Redesigning an antibody against a DUF1905 protein

The target, a DUF1905 domain-containing protein from Actinomycetes: MEATFDGELIYWRGPSPWHFVRVPDAVADAIHAEAAELTYGWGCIPASVRTGDTTWTTSLFPKDGSYLVPVKFAVLRAEELDLGDMVRLTLRIGPTTR

The starting antibody Fv, its heavy and light chains each numbered sequentially: VH: QVQLVQSGAEVKKPGASVKVSCKASGYTFTKHPMHWVRQAPGQGLEWVGWINPNSGKTFYAQKFRGRVTMTRDTSISTAYMELSRLRSDDTAVYYCARLRRRLDIGPGYLDPWGRGTLVTVSS VL: QAVLTQPPSVSGAPGQRVTISCTGSSSNIGDGYSVHWYQQLPGTAPKLLIYENNKRPSGVPDRFSGSKSGTSASLAITGLQAEDEADYYCQSYDDSIHGGVFGGGTQLTVL

Predicted starting complex, target first:
């Protein structure tokens, strides 16, 4: 599946610090229909993500009934993103498990 | 107490199949993916694949695709790994291991591991 | 070839401190993925020793500790004891393969 949405760049300390964009509820519902959290064996869903001119491979982290999209440091630098920015993401799921 | 109890050692000839079982207890079997990892004598750990016990969905390492089948029976909390067309280099201890996550964020780790099932393939 | 690089062996005398390195890349540890460690005593299954970089499961003594920086992680064992003689494996997650990745293992010998 593929979805495009806007979201705020946030910071999460976790076991290791990460920058994320939360998936909107409507997109999260579409992800649930395609793949439940437990359909992946390592606790996250493989994904390909694009913003601006940068595409990266990551995995979605389930959280609070939705998902967090990791935004890697190299992407932050390449697209000159700062904490709190509204970013447009195009998300693709399925190339590794479907 | 969380436990994974595996079936006993097997001796097989090349070309045969083996099916190893892993019975889980002490936790909700369907809430945690089960992984299979093997270890040839004197070697490191080699990941074989995983099964989601809730959905039955599987994913296998490329080396084993076409030869391995992972299944489960949720009524007895048991996972299975079957490896077909056995070769002598499939001789290894085969472990099941439960995926665990803390704080429900990020990729998980393996805890606990079964004690292993030795599969010996010889002619 | 193991995706994470560990020294094949390390040794130390009782009471000493030893460290075991685990070197990854930008697609695993360098991306921010946590490192976990397993201890495998001779003739036994692996057992979780350290999870989420530096956390100890119940029953693991505090002389075992972990750390992570950049693309690498380290397991430290202080007050080395004969019972620590084992193989040690690190594990992380790699986005290039969308799966868990292991180190090749380190054999610790207590002299």

All structures and binding effects here, however plausible, are computed predictions rather than measurements.

Round 1. Light Asp95 touches target Thr57, Thr58 and Ser59 and pairs with Lys72; light Glu52 meets target Pro15. How would light Asp95 to Gln, Glu52 to Thr and Gly99 to Leu, with heavy Asp104 to Tyr, change engagement?

Prediction: It weakens greatly, and no reliable pose emerges. Losing the salt bridge may contribute.

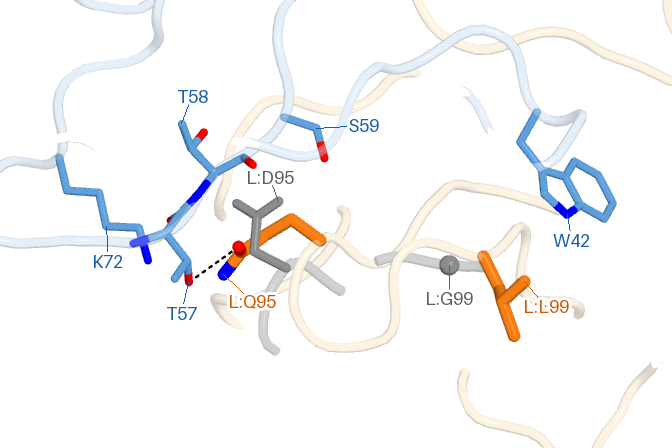
Light Asp95 to Gln and Gly99 to Leu (old gray, new orange), with target Trp42 and Lys72 (blue). Throughout, dashed lines are the polar contacts of just the one model drawn; the text goes by what most predictions agree on, which may be fewer bonds.

Round 2. Heavy Pro33 touches target Gly41, while light Gly32 and Tyr33 cover target Ser16, Trp18 and Phe61. Heavy Pro33 to Asp, with light Gly32 to Leu and Tyr33 to Trp: good or bad for binding?

Prediction: Bad; binding drops sharply and placement becomes uncertain. The bulkier light-chain residues may crowd the target's aromatic patch.

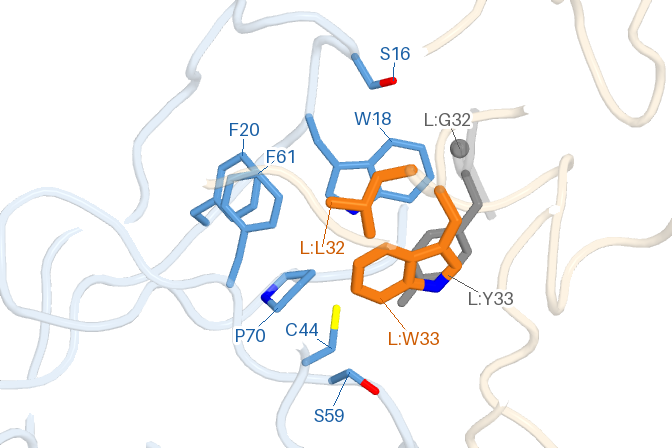
Light Gly32 to Leu and Tyr33 to Trp, with target Trp18 and Phe61.

Round 3. Heavy Leu99 touches target Trp42; heavy Pro107 and light Tyr33 share target Phe61. Is binding better or worse with heavy Leu99 to Gln and Pro107 to Arg, plus light Tyr33 to His and Gln91 to Met?

Prediction: Much worse, with no dependable pose. Polar replacements probably suit this hydrophobic surface poorly.

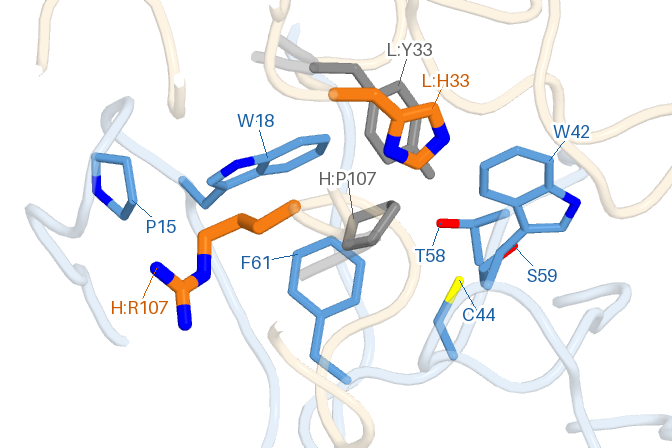
Light Tyr33 to His and heavy Pro107 to Arg, overlaid on the earlier pose with target Cys44 and Phe61.

Round 4. Heavy Ile105 lies against target Trp12, Phe20 and Phe61, and light His98 against target Pro46. Does heavy Ile105 to Gly, with light His98 to Gln, Gly99 to Ser and Gly100 to Arg, hold the target more firmly?

Prediction: No, far less firmly, and the contacts are uncertain. Arginine may not fit beside target Trp42.

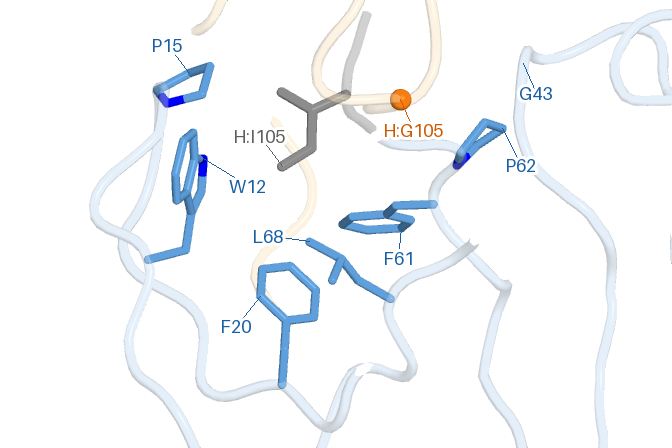
Heavy Ile105 to Gly, overlaid on the earlier pose with target Trp12, Phe20 and Phe61.

Round 5. Light Gly32 hydrogen-bonds to target Ser16, and heavy Gly106 grazes target Trp42, Gly43 and Phe61. How would light Gly32 to Arg, with heavy Asn54 to Leu, Ser55 to Tyr and Gly106 to Asp, change engagement?

Prediction: It weakens severely, leaving no clear pose. The glycine sites may lack room for charged side chains.

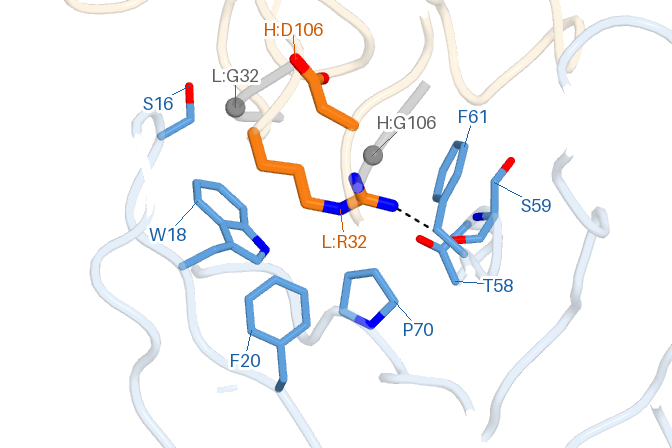
Light Gly32 to Arg and heavy Gly106 to Asp, with target Ser16 and Phe61.

Round 6. Heavy Pro33 and His35 meet target Gly41; light Tyr33 and His98 reach target Phe61 and Pro46, respectively. Heavy Pro33 to Asn and His35 to Lys, with light Tyr33 to Phe and His98 to Tyr: good or bad?

Prediction: Bad; binding falls steeply and the pose is unresolved. Lysine may not reproduce histidine's hydrogen bond to target Gly41.

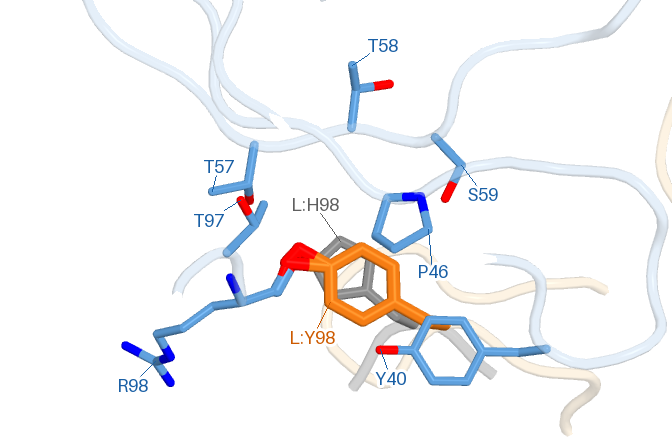
Light His98 to Tyr, with target Tyr40 and Pro46.

Round 7. Heavy Arg101 hydrogen-bonds to target Gly43, light Tyr93 to target Ser59, and heavy Pro107 touches target Cys44. Is binding better or worse with heavy Arg101 to Val and Pro107 to Gln, plus light Tyr93 to Met?

Prediction: Far worse, without a trustworthy pose. Removing both hydrogen-bonding side chains may be responsible.

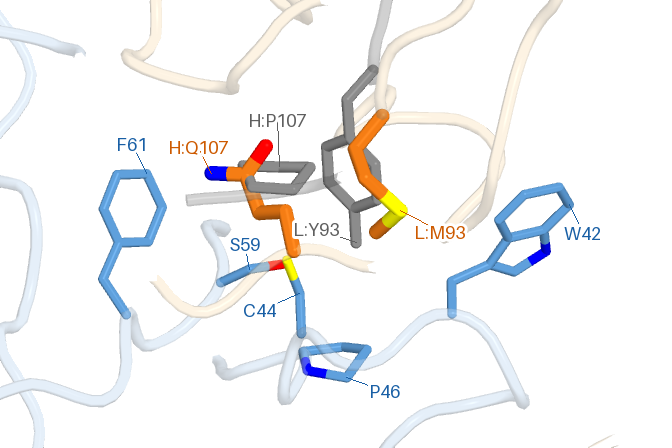
Light Tyr93 to Met and heavy Pro107 to Gln, with target Cys44 and Ser59.

Round 8. Heavy Trp50 rests on target Tyr40 and Gly41, heavy Ile105 on target Trp12, Phe20 and Phe61, and light Gly32 meets target Ser16. Do heavy Trp50 to Tyr and Ile105 to Gly, with light Gly32 to Ala, hold the target more firmly?

Prediction: Yes, and this replaces the start as the best design so far. Heavy Tyr50 keeps the packing and adds hydrogen bonds to the backbone of target Thr39 and Gly41. Heavy Gly105 bonds backbone to backbone with target Pro62. Light Ala32 nestles against target Trp18, Phe20 and Phe61, perhaps making up for the lost isoleucine. No replacement earns sole credit, and the same glycine appears in round 4.

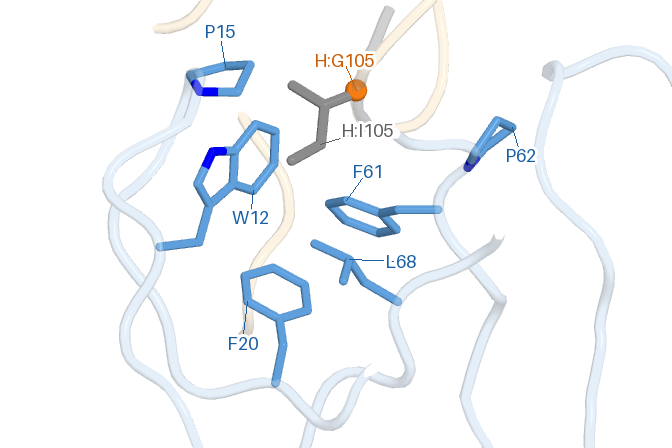
Heavy Ile105 to Gly, with target Phe20, Phe61 and Pro62.

Round 9. Heavy Lys57 touches target Glu37, heavy Gly105 bonds to target Pro62, and light Asp31 pairs with target Lys72. How would heavy Lys57 to Asn and Gly105 to Arg, with light Asp31 to Pro, change engagement?

Prediction: It weakens greatly, and the antibody shifts. Heavy Asn57 hydrogen-bonds to target Glu37 and heavy Arg105 reaches target Pro15, apparently too little to repay the lost salt bridge and backbone bond.

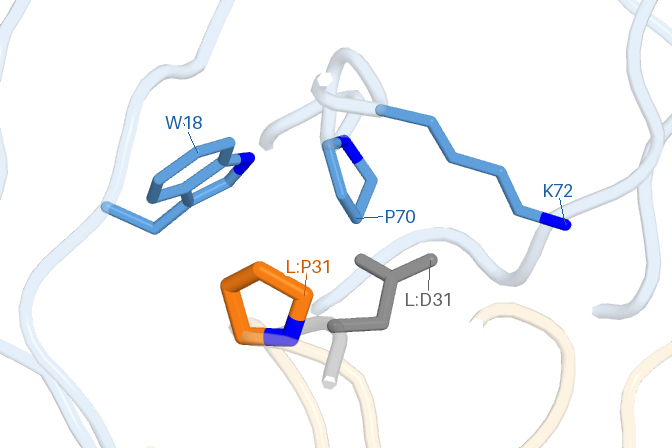
Light Asp31 to Pro, with target Trp18 and Lys72.

Round 10. Heavy Tyr50, Pro107 and Leu110 touch target Tyr40, Phe61 and Trp42, respectively; light Asp95 pairs with target Lys72. Heavy Tyr50 to Asn, Pro107 to Glu and Leu110 to Phe, with light Asp95 to Tyr: good or bad?

Prediction: Bad; binding plunges and no pose is convincing. Both aromatic packing and charge pairing probably suffer.

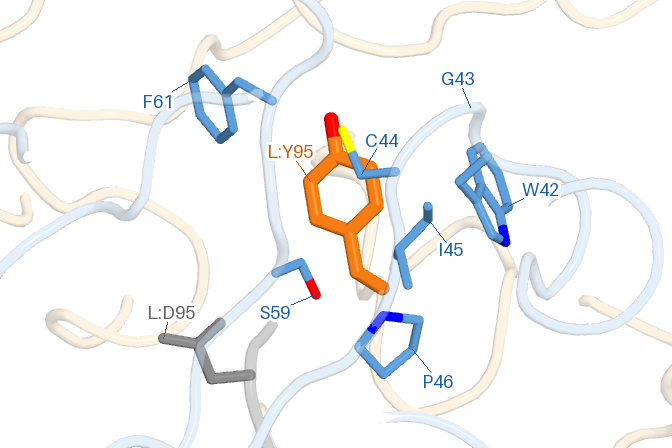
Light Asp95 to Tyr, overlaid on the earlier pose with target Pro46 and Ser59.

Round 11. Light Asp31 meets target Trp18 and Lys72, and light His98 target Tyr40 and Pro46. Is binding better or worse with light Asp31 to Ala, His98 to Asn and Gly100 to Arg?

Prediction: Much worse, with uncertain placement. A lost salt bridge and crowding near target Trp42 are plausible causes.

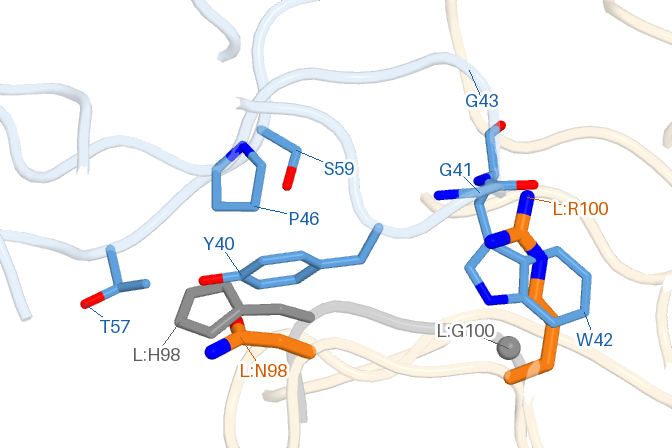
Light His98 to Asn and Gly100 to Arg, overlaid on the earlier pose with target Trp42 and Pro46.

Round 12. Heavy His35 hydrogen-bonds to target Gly41, light Asn53 to target Pro15 and Ser16, and heavy Pro107 touches target Phe61. Do heavy His35 to Ile and Pro107 to Ile, with light Gly30 to Leu and Asn53 to Ser, hold the target more firmly?

Prediction: No, far less firmly, and the pose is doubtful. Isoleucine's side chain cannot hydrogen-bond, which may matter at heavy 35.

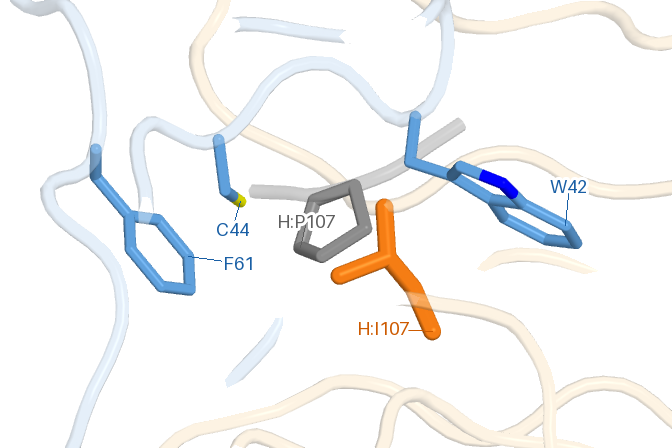
Heavy Pro107 to Ile, with target Trp42, Cys44 and Phe61.

Round 13. Heavy Pro33 touches target Gly41, and heavy Arg101 target Gly43 and Pro62. How would heavy Pro33 to Asp, Arg100 to Ser and Arg101 to Lys, with light Gly99 to Met, change engagement?

Prediction: It strengthens, and all four carry forward. Heavy Asp33, also tried in round 2, still touches target Gly41, while heavy Lys101 keeps only target Gly43. Light Tyr93 regains target Cys44, but light Ala32 and Asp95 lose target Phe20 and Thr57, respectively. These contacts do not clearly explain the gain.

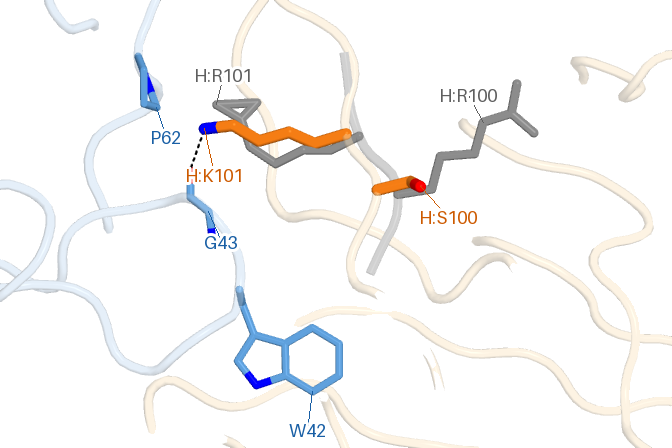
Heavy Arg101 to Lys and Arg100 to Ser, with target Gly43 and Pro62.

Round 14. Heavy Tyr50, heavy Gly105 and light Tyr93 hydrogen-bond to target Thr39, Pro62 and Ser59, respectively. Heavy Tyr50 to Leu and Gly105 to Asn, with light Tyr93 to Ser: good or bad?

Prediction: Bad; binding drops far below the best design so far, with no settled pose. Each tyrosine combines ring packing with hydrogen bonding, which its substitute probably cannot.

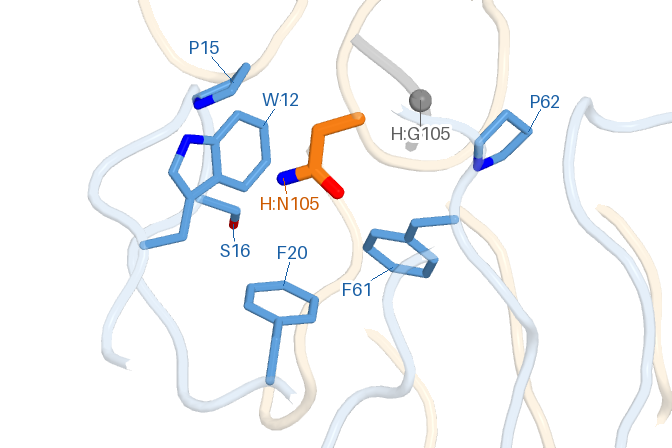
Heavy Gly105 to Asn, with target Phe61 and Pro62.

Round 15. Light Tyr93 lies against target Trp42, Cys44 and Ser59, and heavy Gly105 bonds to target Pro62. Is binding better or worse with light Tyr93 to Ile and Gly100 to Asn, plus heavy Gly105 to Arg?

Prediction: Far worse, and the contacts cannot be trusted. Isoleucine may substitute poorly for the ring, and losing glycines may strain the loops.

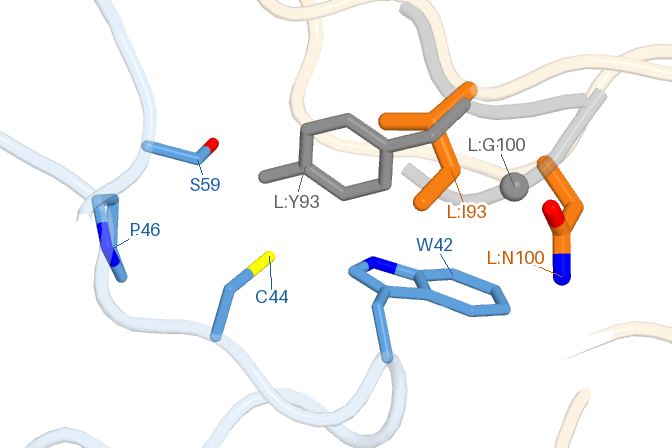
Light Tyr93 to Ile and Gly100 to Asn, with target Trp42 and Ser59.

Round 16. Light Asp31, Tyr93 and His98 touch target Lys72, Trp42 and Pro46, respectively. Do light Asp31 to Ile, Tyr93 to Ser and His98 to Asp hold the target more firmly?

Prediction: No, much less firmly, in no reliable orientation. Giving up a salt bridge and two rings is the likely cause.

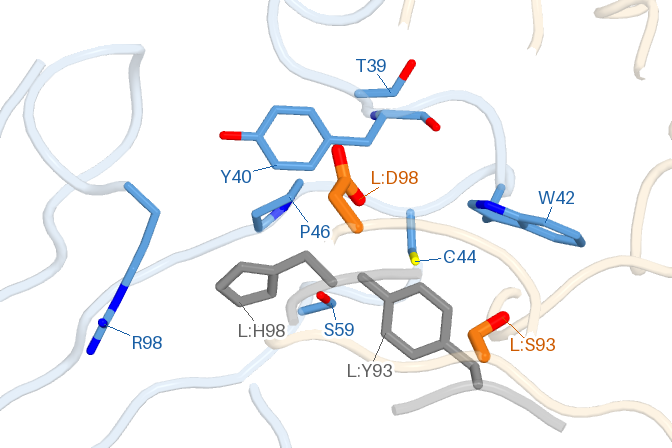
Light His98 to Asp and Tyr93 to Ser, overlaid on the earlier pose with target Trp42 and Pro46.

Round 17. Heavy Leu103 grazes target Pro62 and Lys63, light Met99 brushes target Trp42, and heavy Tyr109 has no lasting contact. How would heavy Leu103 to Asp and Tyr109 to Trp, with light Met99 back to Gly, change engagement?

Prediction: It strengthens, and all three are kept. The new residues touch the target faintly at most. Light Asp95 regains target Thr57, but the cause remains unclear and may be indirect.

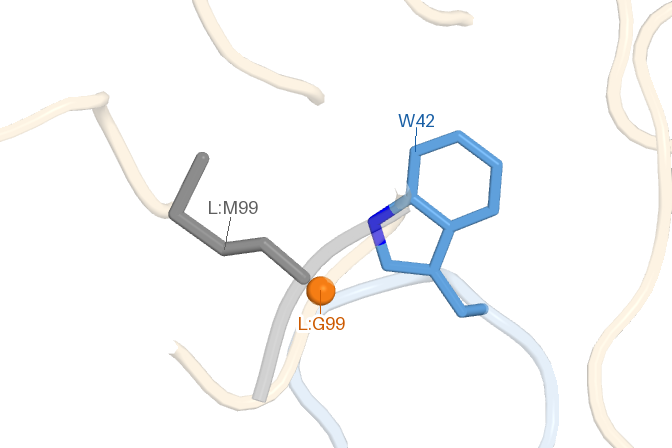
Light Met99 to Gly, with target Trp42.

Round 18. Heavy Asp33 touches target Gly41, and heavy Asp104 target Lys63 and Asp64; light Asp31 pairs with target Lys72, and light His98 meets target Tyr40 and Pro46. Heavy Asp33 to His and Asp104 to Arg, with light Asp31 to Ala and His98 to Glu: good or bad?

Prediction: Bad; binding drops sharply. Heavy His33 gains hydrogen bonds to target Tyr40 and Gly41, and light Glu98 to target Thr96 and Thr97. However, heavy Arg104 and light Ala31 hardly reach the target, and those losses probably outweigh the new bonds.

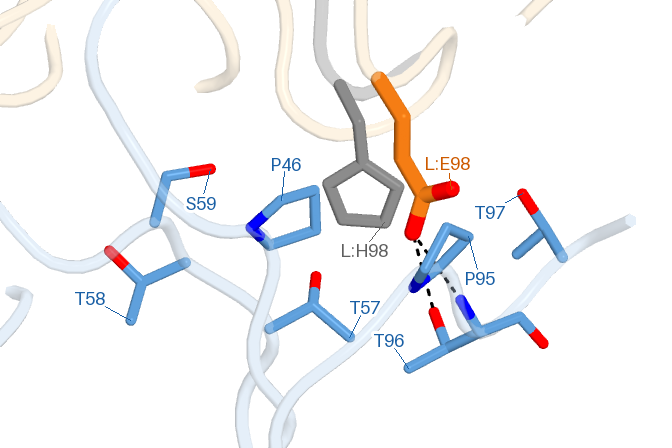
Light His98 to Glu, with target Pro46, Thr96 and Thr97.

The overall best comes from round 17 and is predicted to bind far better than the start: VH: QVQLVQSGAEVKKPGASVKVSCKASGYTFTKHDMHWVRQAPGQGLEWVGYINPNSGKTFYAQKFRGRVTMTRDTSISTAYMELSRLRSDDTAVYYCARLSKRDDGGPGWLDPWGRGTLVTVSS VL: QAVLTQPPSVSGAPGQRVTISCTGSSSNIGDAYSVHWYQQLPGTAPKLLIYENNKRPSGVPDRFSGSKSGTSASLAITGLQAEDEADYYCQSYDDSIHGGVFGGGTQLTVL

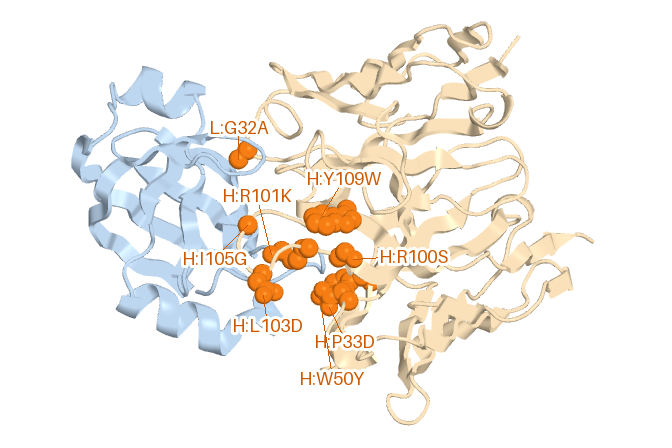
The final complex, target pale blue and antibody pale orange, with side chains that differ from the start as orange spheres.

What does this target want? The predictions favor enclosing target Trp42 with rings and nonpolar side chains: heavy His35, Trp47, Leu99 and Leu110, and light Tyr93. They favor tyrosines that both pack and hydrogen-bond at heavy 50 and light 33 and 93, and aspartates at light 31 and 95 facing target Lys72. Around target Phe61 and Pro62 they prefer compact residues: light Ala32 and heavy Gly105 and Pro107. Light His98 covers target Tyr40 and Pro46, while polar light Asn53 bonds to target Ser16.

The predictions disfavor removing those tyrosines or aspartates, replacing heavy His35, heavy Pro107 or light His98, and putting large side chains at light 32 or 100. Because every round combines replacements, each of these preferences remains an inference.